Minibinder design against Kurthia stage 0 sporulation protein M

Target, stage 0 sporulation protein M from Kurthia (possibly a single domain of it): MYTTKIVKDEMEITTIVDQAEVAFGENLSGTVYIEGCEDEAKIDFIQLEVVRKDRITGDEKTLLKHDIQMVGNVKSKQAEMIVFEIVPDDRWMEEPTTSELILRTSLQLFGEEIMRAEDNFVYNNQ

Starting binder: GEEPEVRYVIRTYFPETDEDVTVAFEVPESVAEKNRLVIRAFAKGDYNYIIIKVGDEEFSFEFPIQ

In silico complex, binder last:
């Protein structure tokens, strides 16, 4: 289990990755919590992104992206909660010595910057 | 009466085919408030799949790969 937290303006995004070392053929799974948003209408979307990043050049390649938007009034003041399960593909095994895999969680607010949290993970090729 | 619904709009980008796929669905507000959103997306054969669960509600979408 691996936890990353980003806090800005009393808003908090927490990403929990169930296992940071994902066995070959197994899925990347976890949970995203968003807390402290008093006006839920300010949230445009939540983005989950799997990225491969070259360690030398910093070049990034998106392997998967989900933009999740909830329309309507969810009345709970408790955390918004997204459980995710992302299925790997062959590109998760490419360039294992020169690149790293990142789960990027973003919260896009209307008319404002994206809040982002990143978690490194490893996909084991056995 | 009738219970208000929450609408989810989910856009998934599949980079292998450079395709964006958007799905939308609605669940009762009481279901959305009590349950987590579970998303699975994958390519298999000639199709991209998106499977979404909210409590006991399940939504499955299949899209031919262009």
């Amino acid at each position: 289990m691996y936890t990353t937290k980003i806090v800005k303006d009393e808003m908090e995004i927490t990403t929990i990755v169930d296992q940071a070392e994902v066995a070959f053929g197994e899925n990347l799974s976890g949970t995203v919590y968003i807390e402290g948003c008093e006006d839920e209408a300010k949230i445009d979307f939540i983005q989950l992104e799997v990225v491969r990043k070259d360690r030398i050049t910093g070049d990034e390649k998106t392997l998967l992206k989900h933009d999740i938007q909830m329309v309507g009034n969810v009345k709970s003041k408790q955390a918004e909660m997204i459980v995710f399960e992302i299925v790997p593909d062959d590109r998760w095994m490419e360039e294992p010595t020169t690149s790293e895999l990142i789960l990027r969680t973003s919260l896009q607010l209307f008319g404002e910057e994206i809040m982002r949290a990143e978690d490194n993970f490893v996909y084991n090729n056995q | 009466g009738e219970e208000p619904e929450v609408r989810y709009v989910i856009r998934t980008y599949f980079p292998e085919t450079d395709e964006d796929v958007t799905v939308a669905f609605e669940v009762p507000e009481s279901v959305a408030e009590k349950n987590r959103l579970v998303i699975r997306a994958f390519a298999k054969g000639d199709y991209n799949y998106i499977i979404i669960k909210v409590g006991d509600e399940e939504f499955s979408f299949e899209f031919p790969i262009q």

All structures and effects on binding here were computed from predicted complexes, and none was measured.

Round 1. The binder swaps p.Glu16Leu and p.Glu33Asp made the modelled interaction weaker. Glu16, in a loop, had formed a salt bridge with target Arg91, while Glu33, on the helix, only grazed target Lys75. The variant could not be placed reliably. Leucine cannot form that salt bridge, which may have mattered, but the two swaps were not separated.

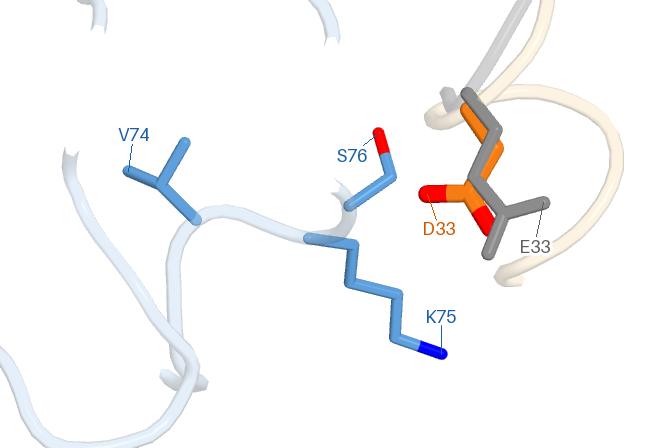
The p.Glu33Asp swap near target Val74, Lys75 and Ser76, with the old side chain gray, the new one orange and target residues blue. Only one of the repeated predictions is pictured each time, with dashes for its possible hydrogen bonds; a bond that most other predictions lack is treated as absent in the text.

Round 2. With p.Ile10Tyr and p.Leu37His, the modelled interaction became much weaker. Ile10 on the binder's first strand and Leu37 on its third had both packed against target Ile68, and Leu37 also made a backbone hydrogen bond with target Val83. No dependable binding mode remained. Polar rings probably suited this hydrophobic patch less well than the aliphatic side chains had.

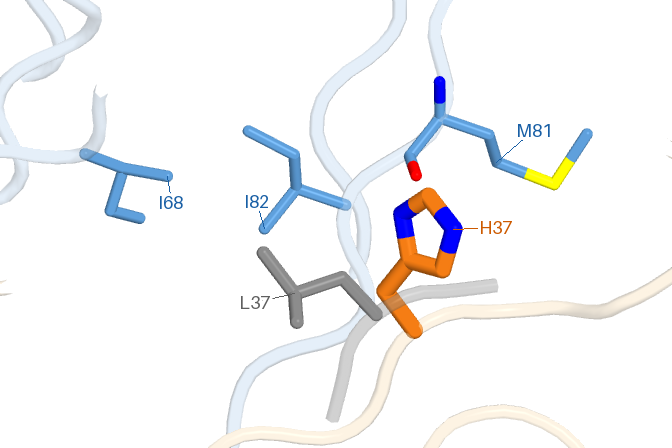
The p.Leu37His swap, overlaid on the earlier pose, with target Ile68, Met81 and Ile82.

Round 3. Combining p.Tyr13Trp with p.Pro15Tyr weakened the modelled interaction sharply. Tyr13, on the first strand, had lain against target Lys65 and hydrogen-bonded to its backbone, and Pro15, in the following loop, had rested on target Leu63 and Arg91. The variant's position was uncertain. Either larger ring could have crowded this end of the interface.

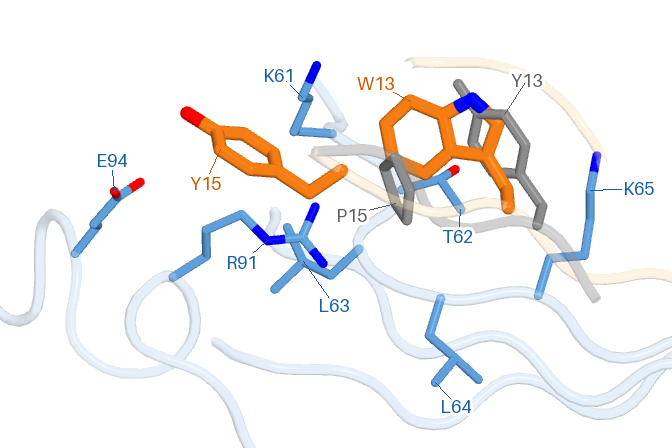
The p.Tyr13Trp and p.Pro15Tyr swaps with target Lys61 to Lys65, Arg91 and Glu94.

Round 4. The single swap p.Thr12Gln left the modelled interaction far weaker. On the first strand, Thr12 had both packed against and hydrogen-bonded to target His66, and without it the prediction settled on no clear complex. Threonine favors strands and holds its hydroxyl close to the backbone. Glutamine, though also polar, was probably too long and flexible to reproduce that fit.

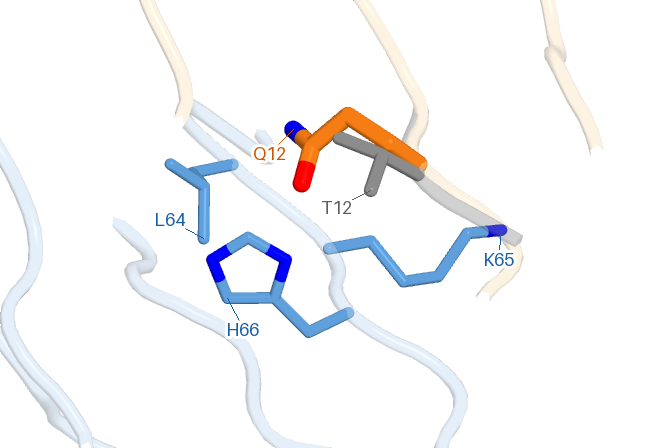
The p.Thr12Gln swap beside target Leu64, Lys65 and His66.

Round 5. After p.Arg36Lys and p.Leu37Arg, the modelled interaction was much weaker. Arg36, in the loop before the third strand, had leaned on target Val83, next to Leu37's contact with target Ile68. The variant did not dock convincingly. Lysine kept the charge at 36, so the new charge on a hydrophobic patch at 37 was the likelier cause, though neither swap was isolated.

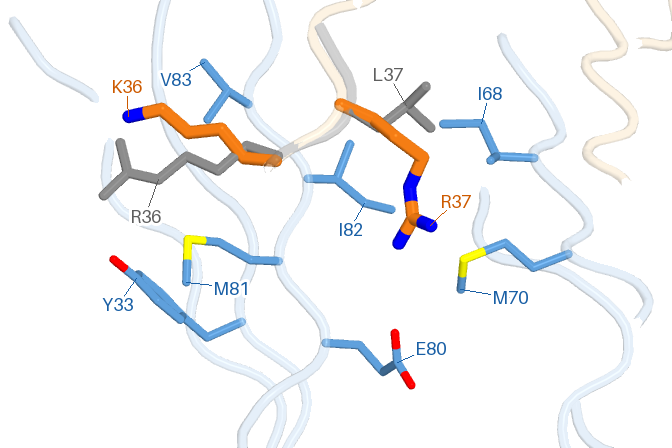
The p.Arg36Lys and p.Leu37Arg swaps, superimposed on the earlier pose, near target Ile68, Met81, Ile82 and Val83.

Round 6. The pair p.Pro15Val and p.Leu37Phe left the modelled interaction about the same. Val15 kept the loop's contact with target Leu63 and touched target Thr62 in place of Arg91. Phe37 retained the packing on target Ile68 and the backbone bond to Val83, and also reached target Ile82. Both sites apparently tolerated another nonpolar residue, but the parent sequence was kept.

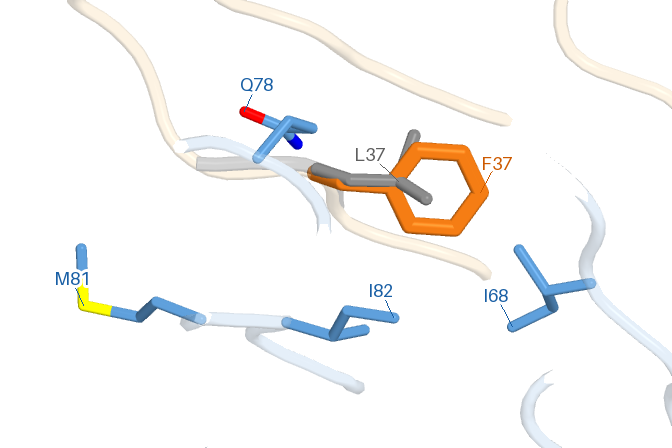
The p.Leu37Phe swap with target Ile68, Gln78, Met81 and Ile82.

Round 7. Introducing p.Arg40Pro made the modelled interaction far weaker. Arg40, on the third strand, had no consistent target contact, yet the variant lost its well-defined placement. Proline lacks a backbone amide hydrogen and fits poorly into strands, so it may have distorted the segment where neighboring Ile39 paired with target Glu85.

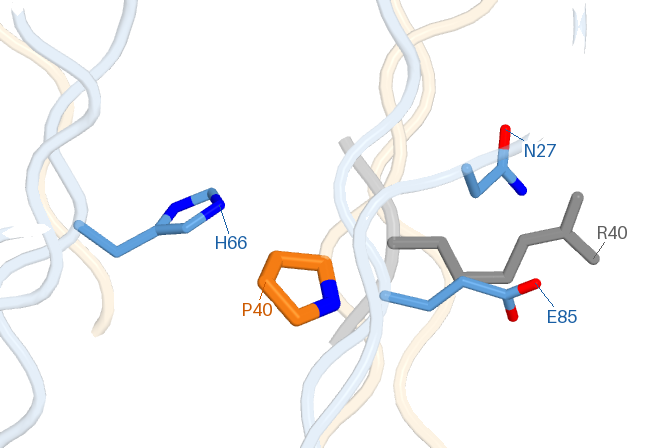
The p.Arg40Pro swap, laid over the earlier pose, with target Asn27, His66 and Glu85.

Round 8. The modelled interaction weakened greatly with p.Glu33Asp and p.Leu37Glu. Helix residue Glu33 had only brushed target Lys75, whereas Leu37 had covered target Ile68, and no reliable complex emerged. Burying a carboxylate against isoleucine would be costly, consistent with the other polar replacements at 37. However, Asp33 had also been present in round 1 and could have contributed.

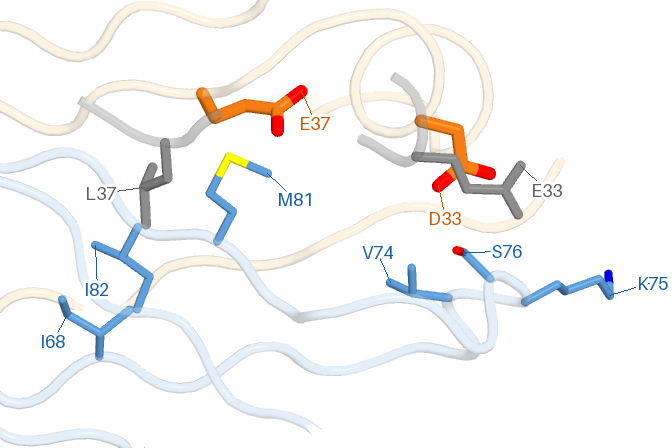
The p.Glu33Asp and p.Leu37Glu swaps on the earlier pose, with target Ile68, Val74 to Ser76, Met81 and Ile82.

Round 9. Together, p.Glu29Arg and p.Glu33Pro produced no real change in the modelled interaction. Both glutamates sat on the binder's helix, Glu29 skimming target Asn73, Val74 and Lys75, and Glu33 skimming Lys75. Neither replacement made a lasting contact, suggesting that those light touches had contributed little. The parent sequence stayed.

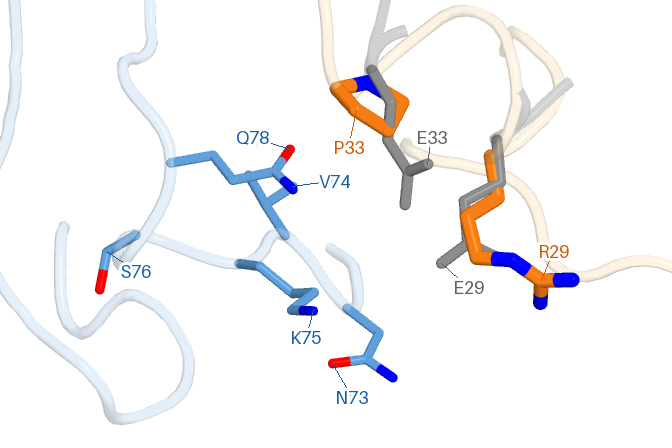
The p.Glu29Arg and p.Glu33Pro swaps near target Asn73 to Ser76 and Gln78.

Round 10. Pairing p.Glu16Phe with p.Ile39Lys gave a much weaker modelled interaction. Glu16 had supplied the salt bridge to target Arg91. Ile39, on the third strand, had packed on target His66 and Ile68 and bonded to the backbone of target Glu85. The variant's placement was unresolved. A charge at this packing site seemed unfavorable, but its effect could not be separated from the loss of Glu16.

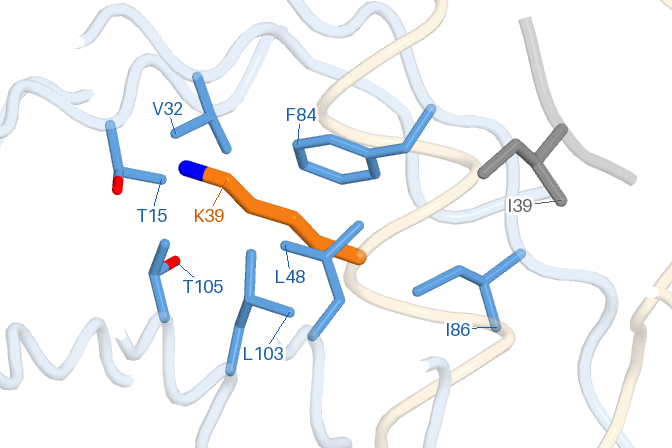
The p.Ile39Lys swap, overlaid on the earlier pose, among target residues including Leu48, Phe84, Ile86 and Leu103.

Round 11. On its own, p.Arg36Phe made the modelled interaction weaker. Loop residue Arg36 had packed on target Val83, and the phenylalanine variant had no trustworthy docking position. A hydrophobic ring might have been expected to suit valine, but its rigid bulk may have fitted this loop poorly.

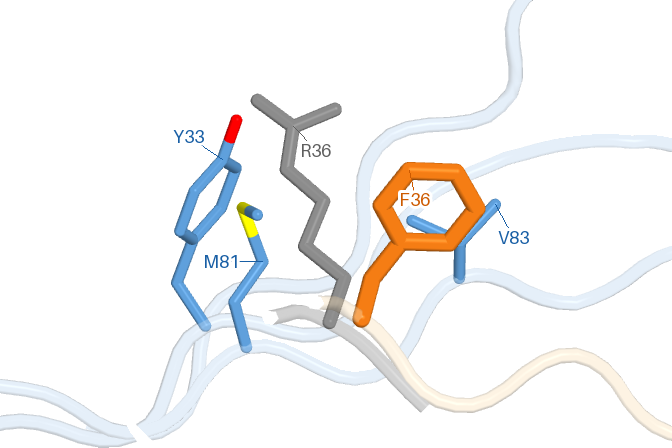
The p.Arg36Phe swap with target Tyr33, Met81 and Val83.

Round 12. With p.Pro15Glu and p.Glu29Lys, the modelled interaction fell off steeply. Pro15 had packed on target Leu63 and Arg91, while Glu29 had only grazed target Asn73 to Lys75. The complex became poorly defined. Since a positive charge at 29 had been tolerated in round 9, suspicion fell mainly on placing glutamate beside the target's leucine.

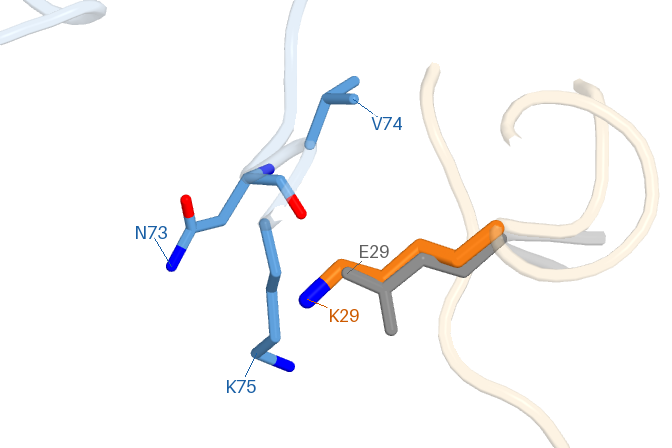
The p.Glu29Lys swap, superimposed on the earlier pose, near target Asn73, Val74 and Lys75.

Round 13. The swap p.Arg36Met weakened the modelled interaction. No stable arrangement was found to replace the one in which Arg36 lay on target Val83. Methionine is flexible, so rigidity alone could not explain round 11. A large hydrophobic side chain apparently did not substitute for arginine in this loop.

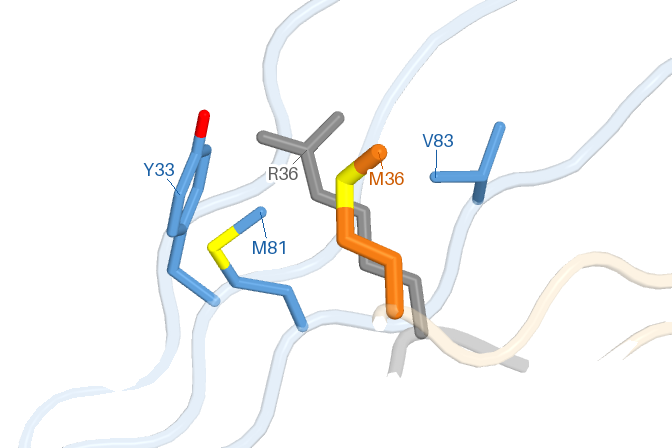
The p.Arg36Met swap beside target Tyr33, Met81 and Val83.

Round 14. A weaker modelled interaction followed p.Phe42Val. Phe42, on the third strand, had made no regular contact with the target, yet the variant could not be positioned with confidence. The contacts did not explain this, although the ring may have supported the binder's own fold.

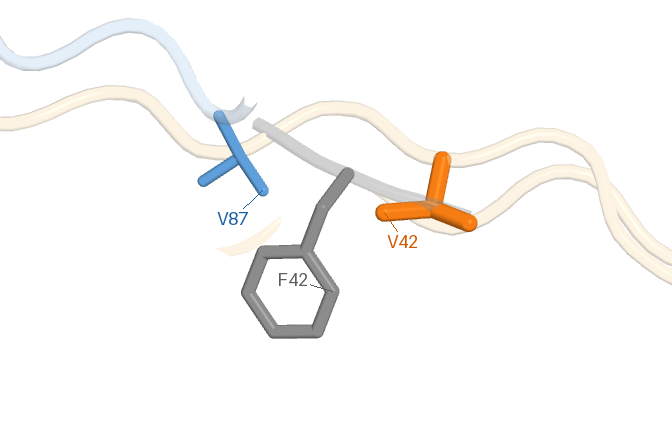
The p.Phe42Val swap with target Val87.

Round 15. The swaps p.Val9Ile and p.Glu33Met made the modelled interaction stronger. On the first strand, Ile9 kept valine's backbone hydrogen bond with target Gln69 and added packing against it, plausibly through its extra carbon. On the helix, Met33 brushed target Met81 where glutamate had brushed Lys75. Binder Arg36 also gained a salt bridge with target Asp18. Neither swap could be credited alone, and both entered the parent sequence.

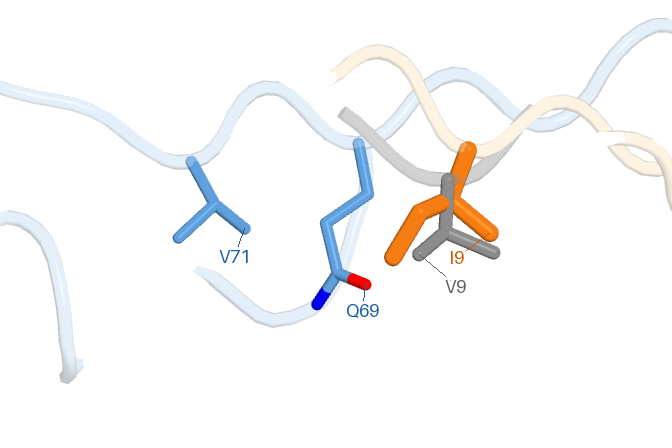
The p.Val9Ile swap with target Gln69 and Val71.

Round 16. Adding p.Arg36Ala and p.Phe42Trp strengthened the modelled interaction. Arg36 had contacted target Asp18 by a salt bridge, Ser29 by a hydrogen bond and Val83 by packing, whereas Ala36 simply rested on target Met81. Trp42, like Phe42, made no persistent target contact. Binder Ile10 regained packing on target Ile68 and binder Val38 met target Val83, while binder Val6, Ile9 and Arg11 lost their packing on target Met70, Gln69 and Asp67, respectively. A small residue at 36 may have let the third strand settle differently, or tryptophan may have steadied the fold. Both swaps were carried forward.

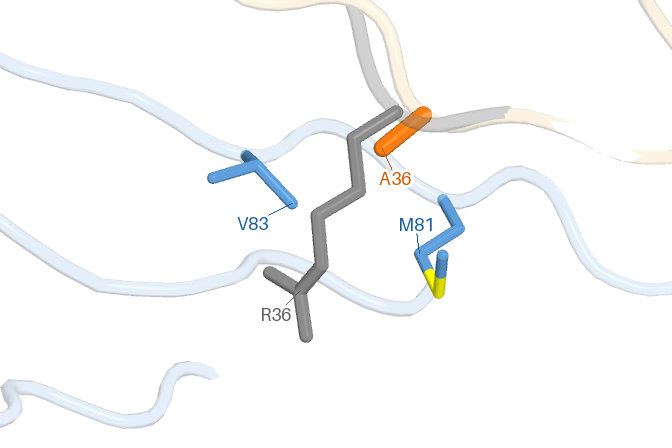
The p.Arg36Ala swap near target Met81 and Val83, with the old binder laid onto the new pose.

Round 17. With p.Glu29Leu, the modelled interaction became far weaker. In the current parent sequence, helix residue Glu29 packed on target Asn73, and Leu29 moved to target Val74. A close approach between binder Glu16 and the similarly charged target Asp89 also disappeared. Both changes looked harmless, so the contacts did not account for the drop.

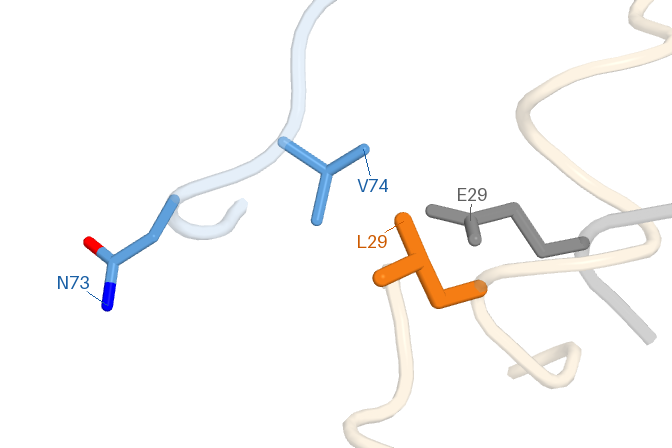
The p.Glu29Leu swap beside target Asn73 and Val74.

Round 18. The modelled interaction grew stronger with p.Arg40Glu, which joined the parent sequence. On the third strand, Arg40 had come to lie against target Glu85, whereas Glu40 packed on target Val87. Binder Arg11 gained packing and a salt bridge with target Asp67, binder Val6 returned to target Met70, and binder Glu16 no longer sat near target Asp89. Binder Val38 and Ile39 lost packing on target Val83 and Ile68, respectively. The benefit probably came from this wider adjustment, which glutamate, unlike proline, could allow while preserving the strand.

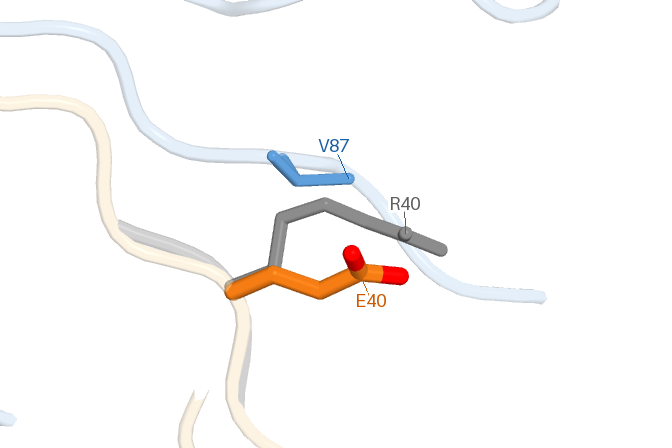
The p.Arg40Glu swap by target Val87, with the old binder superimposed on the new pose.

Round 19. The swap p.Met33Asn left the modelled interaction essentially unchanged. Met33 had been grazing target Ser76, and Asn33 only grazed target Asn73. This helix position seemed peripheral, with no particular need for a hydrophobic side chain, and methionine was retained.

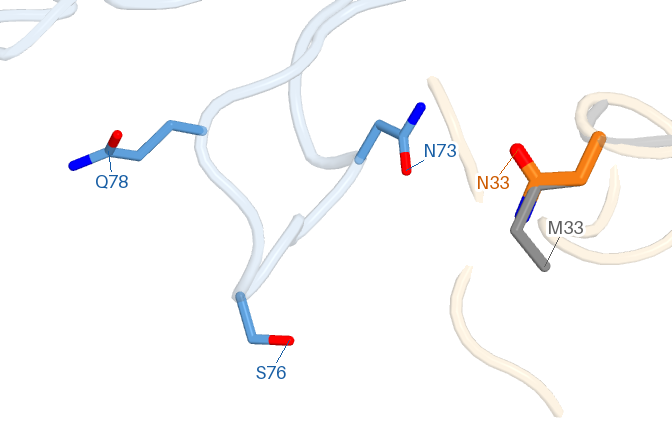
The p.Met33Asn swap near target Asn73, Ser76 and Gln78.

The best design was the parent sequence from round 18, carrying p.Val9Ile, p.Glu33Met, p.Arg36Ala, p.Arg40Glu and p.Phe42Trp. Its complex was confidently predicted, and its modelled interaction was far stronger than the starting binder's.

Final binder: GEEPEVRYIIRTYFPETDEDVTVAFEVPESVAMKNALVIEAWAKGDYNYIIIKVGDEEFSFEFPIQ

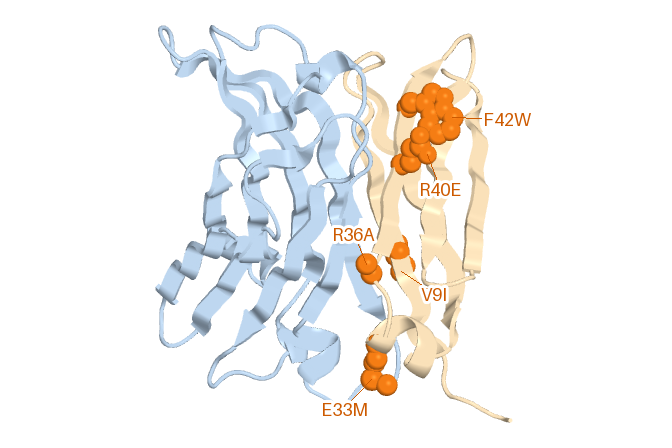
The final complex, with the target pale blue, the binder pale orange and side chains that differ from the start as orange spheres.

Overall, the predictions favored a binder that paired with two target strands. Binder Arg7, Ile9, Arg11 and Tyr13 made backbone hydrogen bonds with target Val71, Gln69, Asp67 and Lys65, respectively, while binder Leu37 and Ile39 bonded along target Val83, Glu85 and Val87. Binder Val6 and Tyr8 covered target Met70, Ile10 and Leu37 covered target Ile68, and Thr12 and Ile39 met target His66.

The favored side chains on the binder were hydrophobic at 10, 37 and 39, compact and nonpolar at 15, and threonine at 12, with Arg11 answering target Asp67. Glutamate was preferred at 40. Isoleucine at 9, alanine at 36 and tryptophan at 42 were favored only as parts of pairs. The predictions argued against glutamine at 12, leucine at 29, large hydrophobic residues at 36, proline at 40 and valine at 42. On the less direct evidence of paired swaps, they also disfavored polar or charged residues at 10, 37 and 39, and extra bulk or charge around 13 and 15.